# Substitutions in a nanobody designed against a Eubacteriales protein

The starting design is a 120-residue nanobody (VHH) modelled against a pyridoxamine 5'-phosphate oxidase N-terminal domain-containing protein from Eubacteriales. Its three binding loops, CDR1 to CDR3, lie across a surface of helices, strands and loops.

Target sequence, possibly one domain of the protein: MKVLDEKVIDLLTKEPLWWLGTYSNEPNVVPVGFKEVAEDGTLIVGDVFLNHTLKNINENGKIVVTAGGSNGMVAYQIKGTAVHVTEGPYVEKYKKVAETMFKGQVSAKGALIITPEKVIVASPGPKNNMEM

Starting nanobody: QVKLQQSGGGLVQPGGSLRLSCAASESDYITYLSGWYRQAPGNQRELVATINMFGTKRYADSVKGRFTISRDNAKNTVYLQMNNLEPGDTAVYYCNLYVKFSFTNHGEYWGQGTQVTVSS

A model of the two together, with the target as the first chain:
Amino acid sequence: MKVLDEKVIDLLTKEPLWWLGTYSNEPNVVPVGFKEVAEDGTLIVGDVFLNHTLKNINENGKIVVTAGGSNGMVAYQIKGTAVHVTEGPYVEKYKKVAETMFKGQVSAKGALIITPEKVIVASPGPKNNMEM
Amino acid sequence: QVKLQQSGGGLVQPGGSLRLSCAASESDYITYLSGWYRQAPGNQRELVATINMFGTKRYADSVKGRFTISRDNAKNTVYLQMNNLEPGDTAVYYCNLYVKFSFTNHGEYWGQGTQVTVSS
């Protein structure tokens, strides 16, 4: 069953960055540019520079993905669970892209596979904070 | 600063094929989403197909199985192969690119449009 409707998928696809929120003893937020929405609605993030994000995910599996604001004031919070993988087709894709982008200096060490569980509107107006 | 040059349109009979091309100017940027849109007279511009930097493709239901989007990174060119064309595919087709110049600097660019006419 798809949690993400088409407007959310469209925004996620067109935004240049996503912001990943995680926590353990303190909050952590990082931007990521290696990201995509898979056909089944999972969110994929290439892991090149993640550190505290991975530690938090390994501890509790919880994540929020925030995107929006680059074209208007529409934004969303996508809450869900994440696993970190170090092998597979997404990892191989992100290794190639990261090596090209960073001229071979660094590569992807894995990917996050994020299962959305709820979407919250994070935009000014009457729908702000409403679950979709 | 990014210039998109489209080619490949024209007049074709129903059942025919066309291949649209959209060549982007060379410069230091990463294209993270490429797409094709179309607009028939009196209608809103509608999505036809997209392809992201990882090769993930999305299609409008009306063109699935007949159209194929692709990208040649070496030529900085995105293509739309249109097979089994129908009169309802008649429209001006526009290519669209989303690019990153840096982590915080990005842009959206449109091609000039290419007429596709499917008529017997």

Residues are numbered sequentially along each chain, not by an antibody scheme. CDR1 covers target residues Thr13 to Pro16 and reaches Met101. CDR2 meets the target around Phe34, Glu36 and Val37 and along the helix carrying Tyr94 and Val97. CDR3 rests against target Lys14, Pro16, Leu17, Pro31 and Gly33.

All structures and outcomes here are computed rather than measured, and real binding may differ.

## 1. Lys100→Val

With Lys100→Val in CDR3, the design comes out about level with the starting nanobody, which remains the parent. Lysine lies against target Pro16 and hydrogen-bonds to the backbone of Pro16 and Gly33, whereas valine only grazes Pro16. Elsewhere, binder His106 gains contact with target Ser70, and binder Phe54 loses contact with target Glu36. The lysine's hydrogen bonds appear to add little overall.

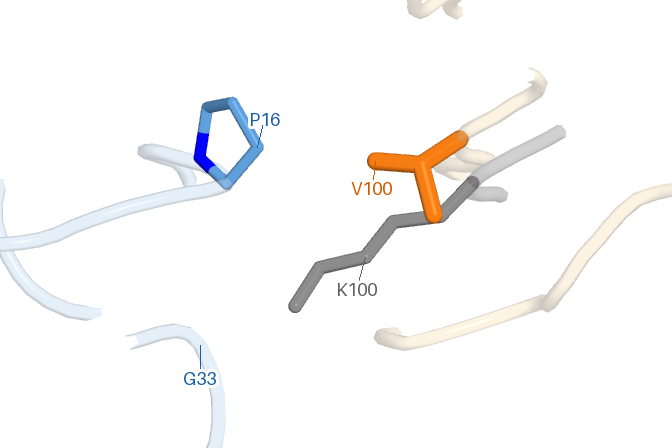
Lys100→Val, with the old side chain in gray, the new one in orange and target Pro16 and Gly33 in blue. Throughout, dashed lines are the polar contacts of just the one model drawn; some don't hold up in repeat predictions, and the text doesn't count them.

## 2. Tyr32→Leu

Tyr32→Leu in CDR1 puts the design far behind the parent in the prediction. Tyrosine hydrogen-bonds to the backbone of target Lys14 and lies along Lys14, Glu15 and Pro16. Leucine is hydrophobic but has neither a flat ring nor a hydroxyl, and with it the nanobody cannot be placed reliably on the target.

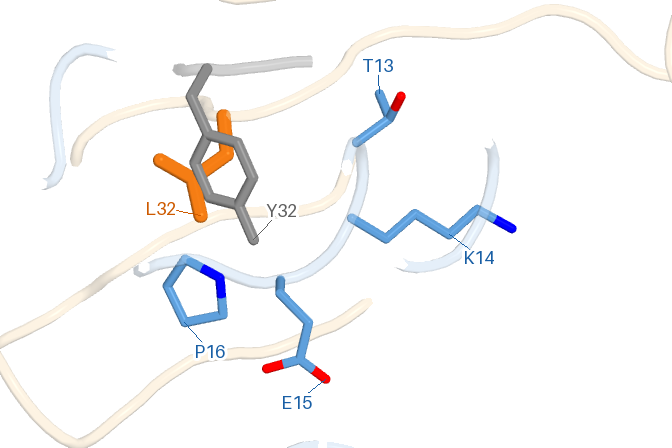
Tyr32→Leu beside target Thr13, Lys14, Glu15 and Pro16.

## 3. Leu33→Tyr

The neighbouring CDR1 substitution, Leu33→Tyr, comes out far behind. The parent's leucine rests on Thr13 in a target helix, while the tyrosine design yields no dependable complex. A long, rigid ring may fit poorly against this helix.

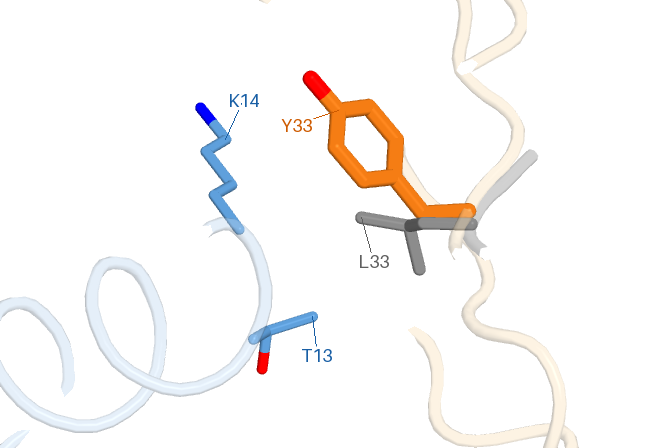
Leu33→Tyr with target Thr13 and Lys14.

## 4. Thr56→Ile

The design carrying Thr56→Ile in CDR2 trails the parent by a wide margin. Threonine hydrogen-bonds to Glu36 on a target strand. Isoleucine keeps the branched shape but lacks the hydroxyl, and the nanobody's placement becomes uncertain. A plausible cause is that the target carboxylate loses a polar partner and faces hydrocarbon instead.

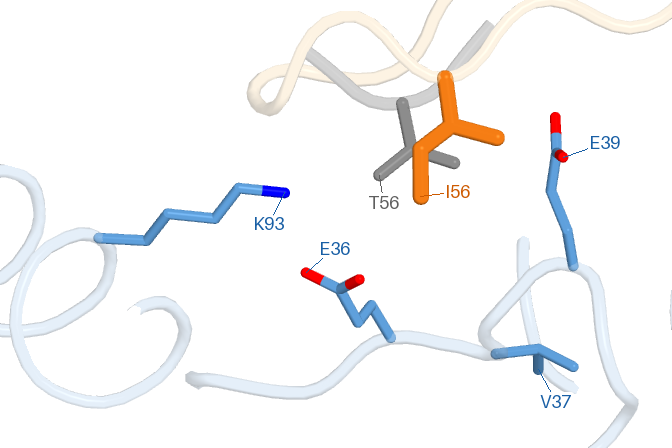
Thr56→Ile among target Glu36, Val37, Glu39 and Lys93.

## 5. Arg58→Asp

Arg58→Asp, a charge reversal in CDR2, falls far behind in the prediction. Arginine hydrogen-bonds to the backbone of target Val37, and the aspartate design has no trustworthy docked arrangement. Losing a long, positive side chain near an acidic stretch of the target may be responsible.

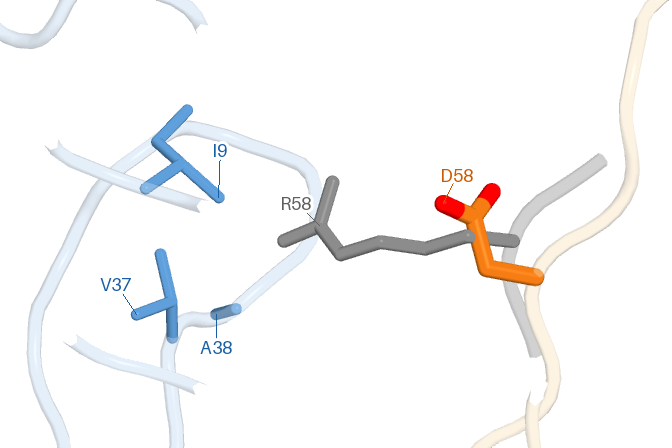
Arg58→Asp near target Ile9, Val37 and Ala38.

## 6. Tyr32→Val

With Tyr32→Val in CDR1, the design ends up far behind the parent. The prediction does not settle on a complex. Valine is probably too short to span target Lys14 to Pro16 as tyrosine does, and its side chain cannot hydrogen-bond to the backbone there.

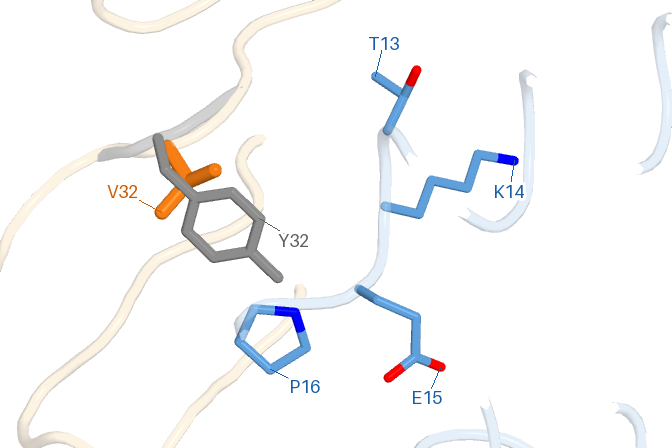
Tyr32→Val, laid onto the parent's pose, with target Thr13 to Pro16.

## 7. Tyr32→Asn

A polar substitution at the same position, Tyr32→Asn, also comes out far behind. Asparagine could in principle donate a hydrogen bond to the backbone of target Lys14, yet no reliable placement emerges. Together with leucine and valine, this suggests that the site needs tyrosine's reach and ring surface, and that neither polarity nor hydrophobicity alone suffices.

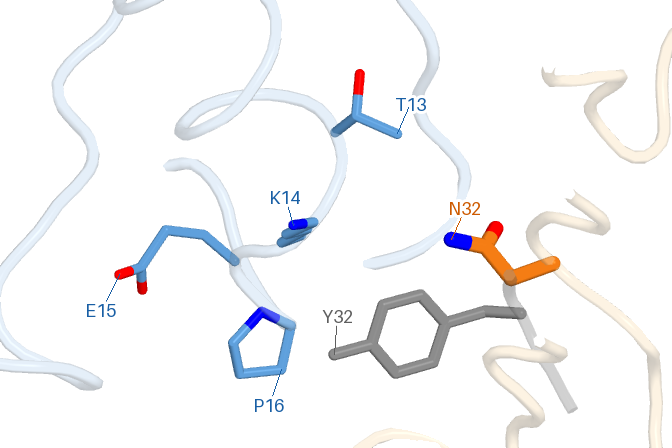
Tyr32→Asn alongside target Thr13, Lys14, Glu15 and Pro16.

## 8. His106→Gln

His106→Gln in CDR3 leaves the design far behind the parent. Histidine sits against target Pro16, whereas the glutamine design finds no clear position on the target. Glutamine is also polar, so the missing feature may be the flat ring, a shape that stacks well on proline.

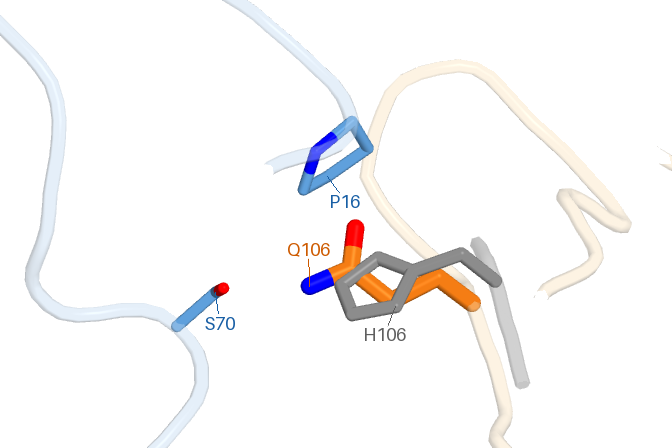
His106→Gln with target Pro16 and Ser70.

## 9. Lys100→Trp

Lys100→Trp in CDR3 comes out ahead in the prediction, and this design becomes the parent. Like lysine, tryptophan hydrogen-bonds to the backbone of target Pro16. It gives up the hydrogen bond to target Gly33 and shifts its close packing from Pro16 to that glycine. Because glycine leaves the backbone exposed, the broad indole ring may cover it better than flexible lysine or small valine can.

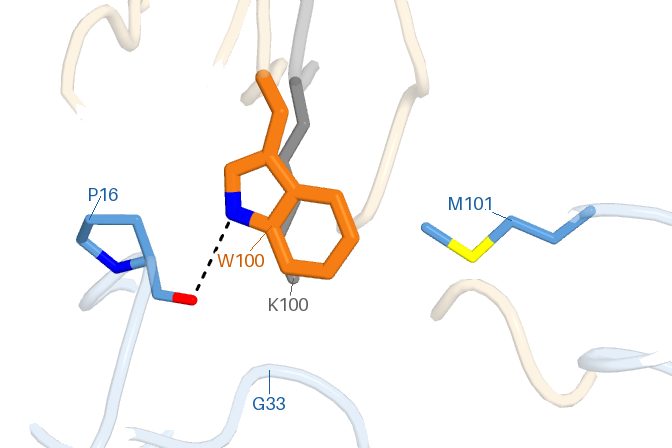
Lys100→Trp near target Pro16, Gly33 and Met101.

## 10. Leu33→Phe

Added to the Trp100 parent, Leu33→Phe in CDR1 drops far behind. Leucine now touches target Lys14 as well as Thr13, but the phenylalanine design cannot be docked with confidence. Since tyrosine fares similarly, aromatic bulk is a likelier problem than the hydroxyl.

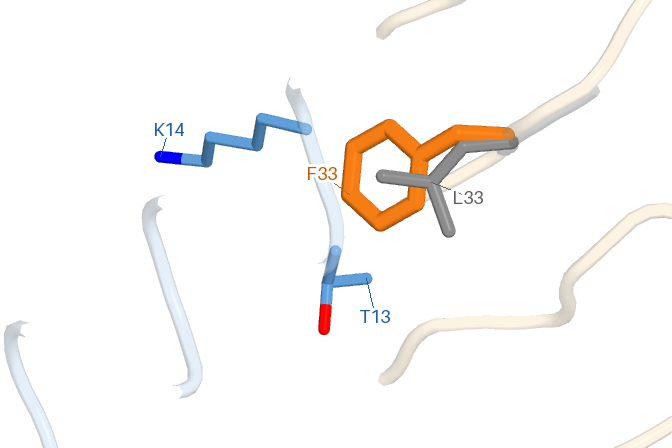
Leu33→Phe, superimposed on the parent's pose, with target Thr13 and Lys14.

## 11. Tyr98→Asp

The prediction places Tyr98→Asp in CDR3 far behind the parent. Tyrosine lies against target Lys14, and aspartate keeps that contact while adding a salt bridge. Meanwhile, target Glu36 loses its hydrogen bond with binder Asn52 and its contact with binder Phe54. The shorter side chain may reach the lysine at the expense of the fit of CDR2, a cost that the salt bridge apparently does not repay.

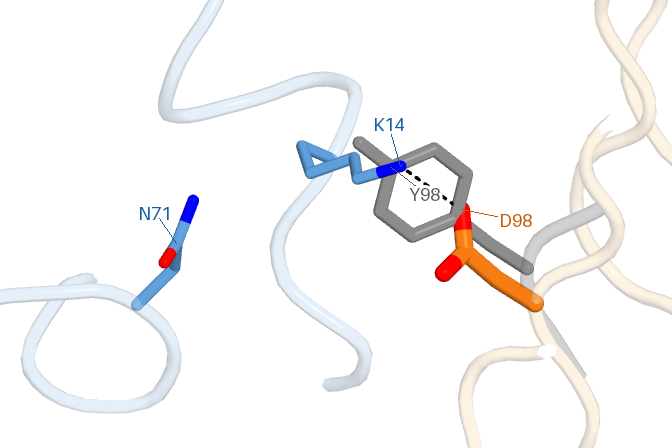
Tyr98→Asp beside target Lys14 and Asn71.

## 12. His106→Phe

His106→Phe in CDR3 finishes roughly even with the parent, so histidine stays. Phenylalanine keeps the contact with target Pro16 and extends to Leu17, without evident benefit. Set beside the glutamine result, this suggests that a ring matters more here than the ability to hydrogen-bond.

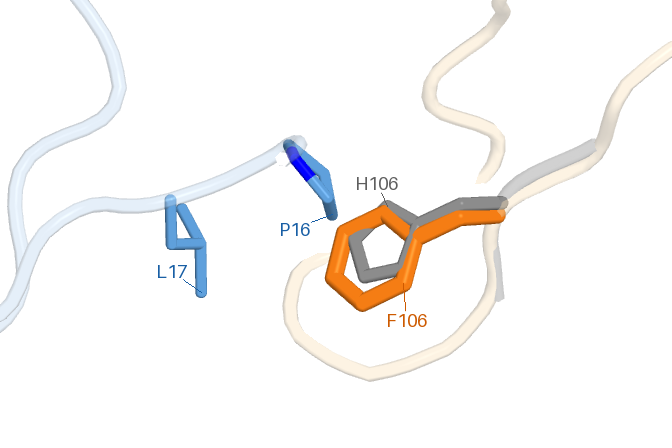
His106→Phe with target Pro16 and Leu17.

## 13. Leu33→Pro

The design with Leu33→Pro in CDR1 lags far behind. Leucine's contacts with target Thr13 and Lys14 give way to an uncertain placement of the whole nanobody. Proline has less reach, lacks a backbone NH and restricts the chain, so it may both remove packing and distort the loop.

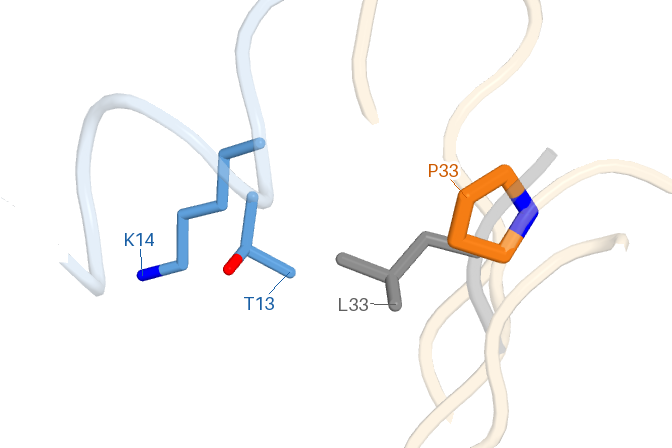
Leu33→Pro, overlaid on the parent's pose, with target Thr13 and Lys14.

## 14. Arg58→Asn

Arg58→Asn in CDR2 comes out far behind in the prediction. In this parent, arginine only brushes target Ile9. Asparagine makes no consistent target contact, while binder His106 picks up target Ser70. These small changes do not explain so large a setback, although asparagine, like aspartate, lacks arginine's length and positive charge.

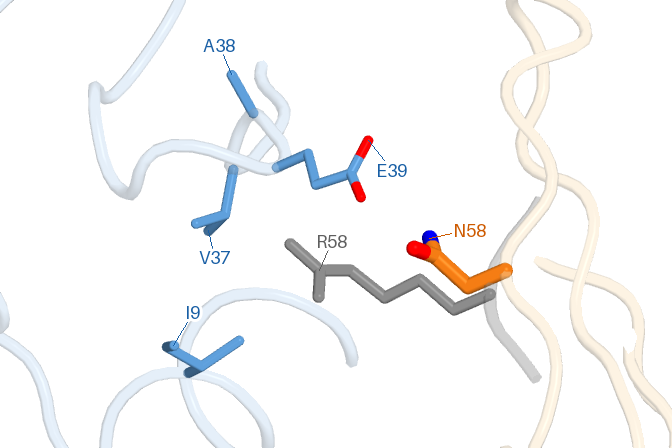
Arg58→Asn near target Ile9, Val37, Ala38 and Glu39.

## 15. Tyr98→Arg

Tyr98→Arg in CDR3 moves the design ahead of the parent and is carried forward with Trp100. Arginine keeps tyrosine's contact with target Lys14 and adds a hydrogen bond to its backbone, while bringing positive charges close together. The backbone bond may outweigh that repulsion. The contrast with aspartate suggests that reach and hydrogen-bond donation count for more here than opposite charge.

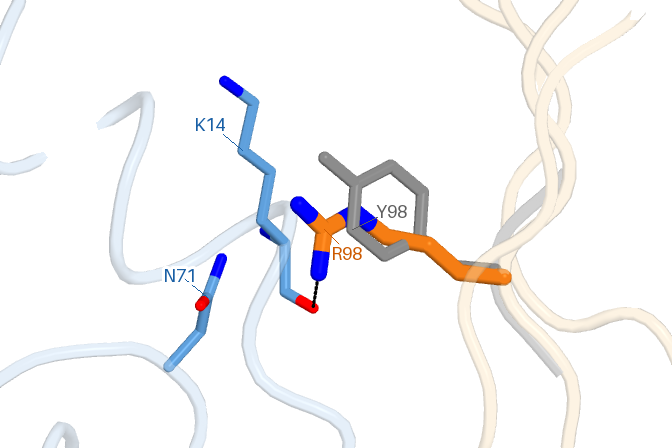
Tyr98→Arg beside target Lys14 and Asn71.

## 16. Phe54→Tyr

On the parent carrying Arg98 and Trp100, Phe54→Tyr in CDR2 falls far behind. Phenylalanine nestles among target Phe34, Glu36, Lys93, Tyr94 and Val97. Tyrosine gains a hydrogen bond to the backbone of target Lys35 and keeps the other contacts except Phe34. Accommodating the hydroxyl may displace the ring or carry a desolvation cost greater than the new bond is worth.

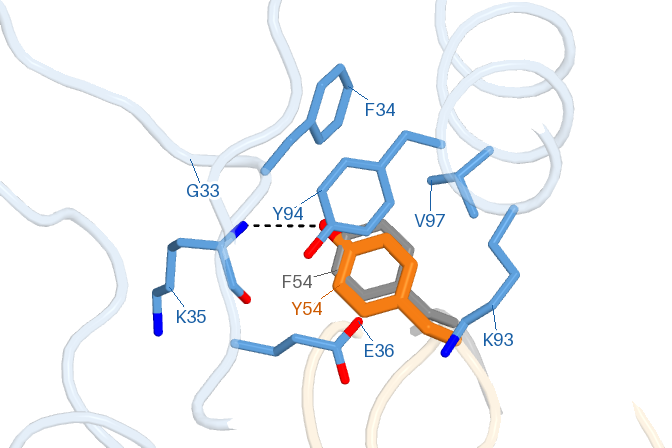
Phe54→Tyr among target Gly33 to Glu36, Lys93, Tyr94 and Val97.

## The final design and what the target favors

The best design carries Tyr98→Arg and Lys100→Trp. It comes out far ahead of the starting nanobody in the prediction, and its interface is modelled with moderate confidence.

Final nanobody: QVKLQQSGGGLVQPGGSLRLSCAASESDYITYLSGWYRQAPGNQRELVATINMFGTKRYADSVKGRFTISRDNAKNTVYLQMNNLEPGDTAVYYCNLRVWFSFTNHGEYWGQGTQVTVSS

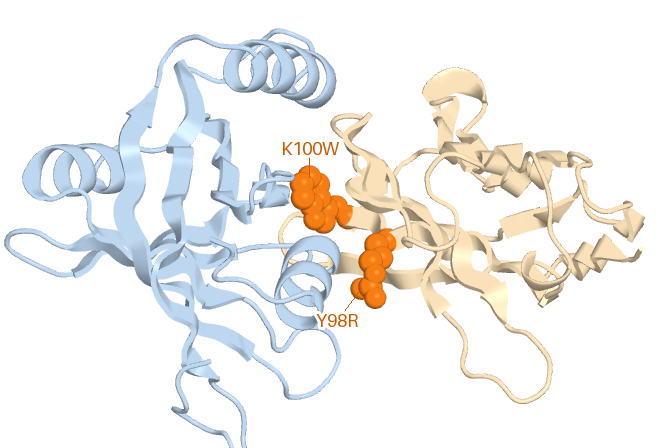
The final complex, with the target in pale blue, the nanobody in pale orange and the side chains from Tyr98→Arg and Lys100→Trp as orange spheres.

Along target Lys14 to Pro16, the predictions favor large side chains that both cover the surface and hydrogen-bond to the backbone: binder Tyr32, Arg98 and Trp100. Beside them, they favor leucine at binder position 33 and a ring, histidine or phenylalanine, at 106. In CDR2 they favor Phe54 between target Phe34 and the Tyr94 helix, the hydroxyl of binder Thr56 facing target Glu36, and binder Arg58, whose role the contacts leave unclear.

The predictions disfavor smaller, nonaromatic residues at binder position 32, aromatic residues or proline at 33, an added hydroxyl at 54, isoleucine at 56, aspartate or asparagine at 58, aspartate at 98 and glutamine at 106. A new salt bridge or hydrogen bond is not enough by itself: the Asp98 and Tyr54 designs add such a bond, lose existing CDR2 contacts and come out far behind.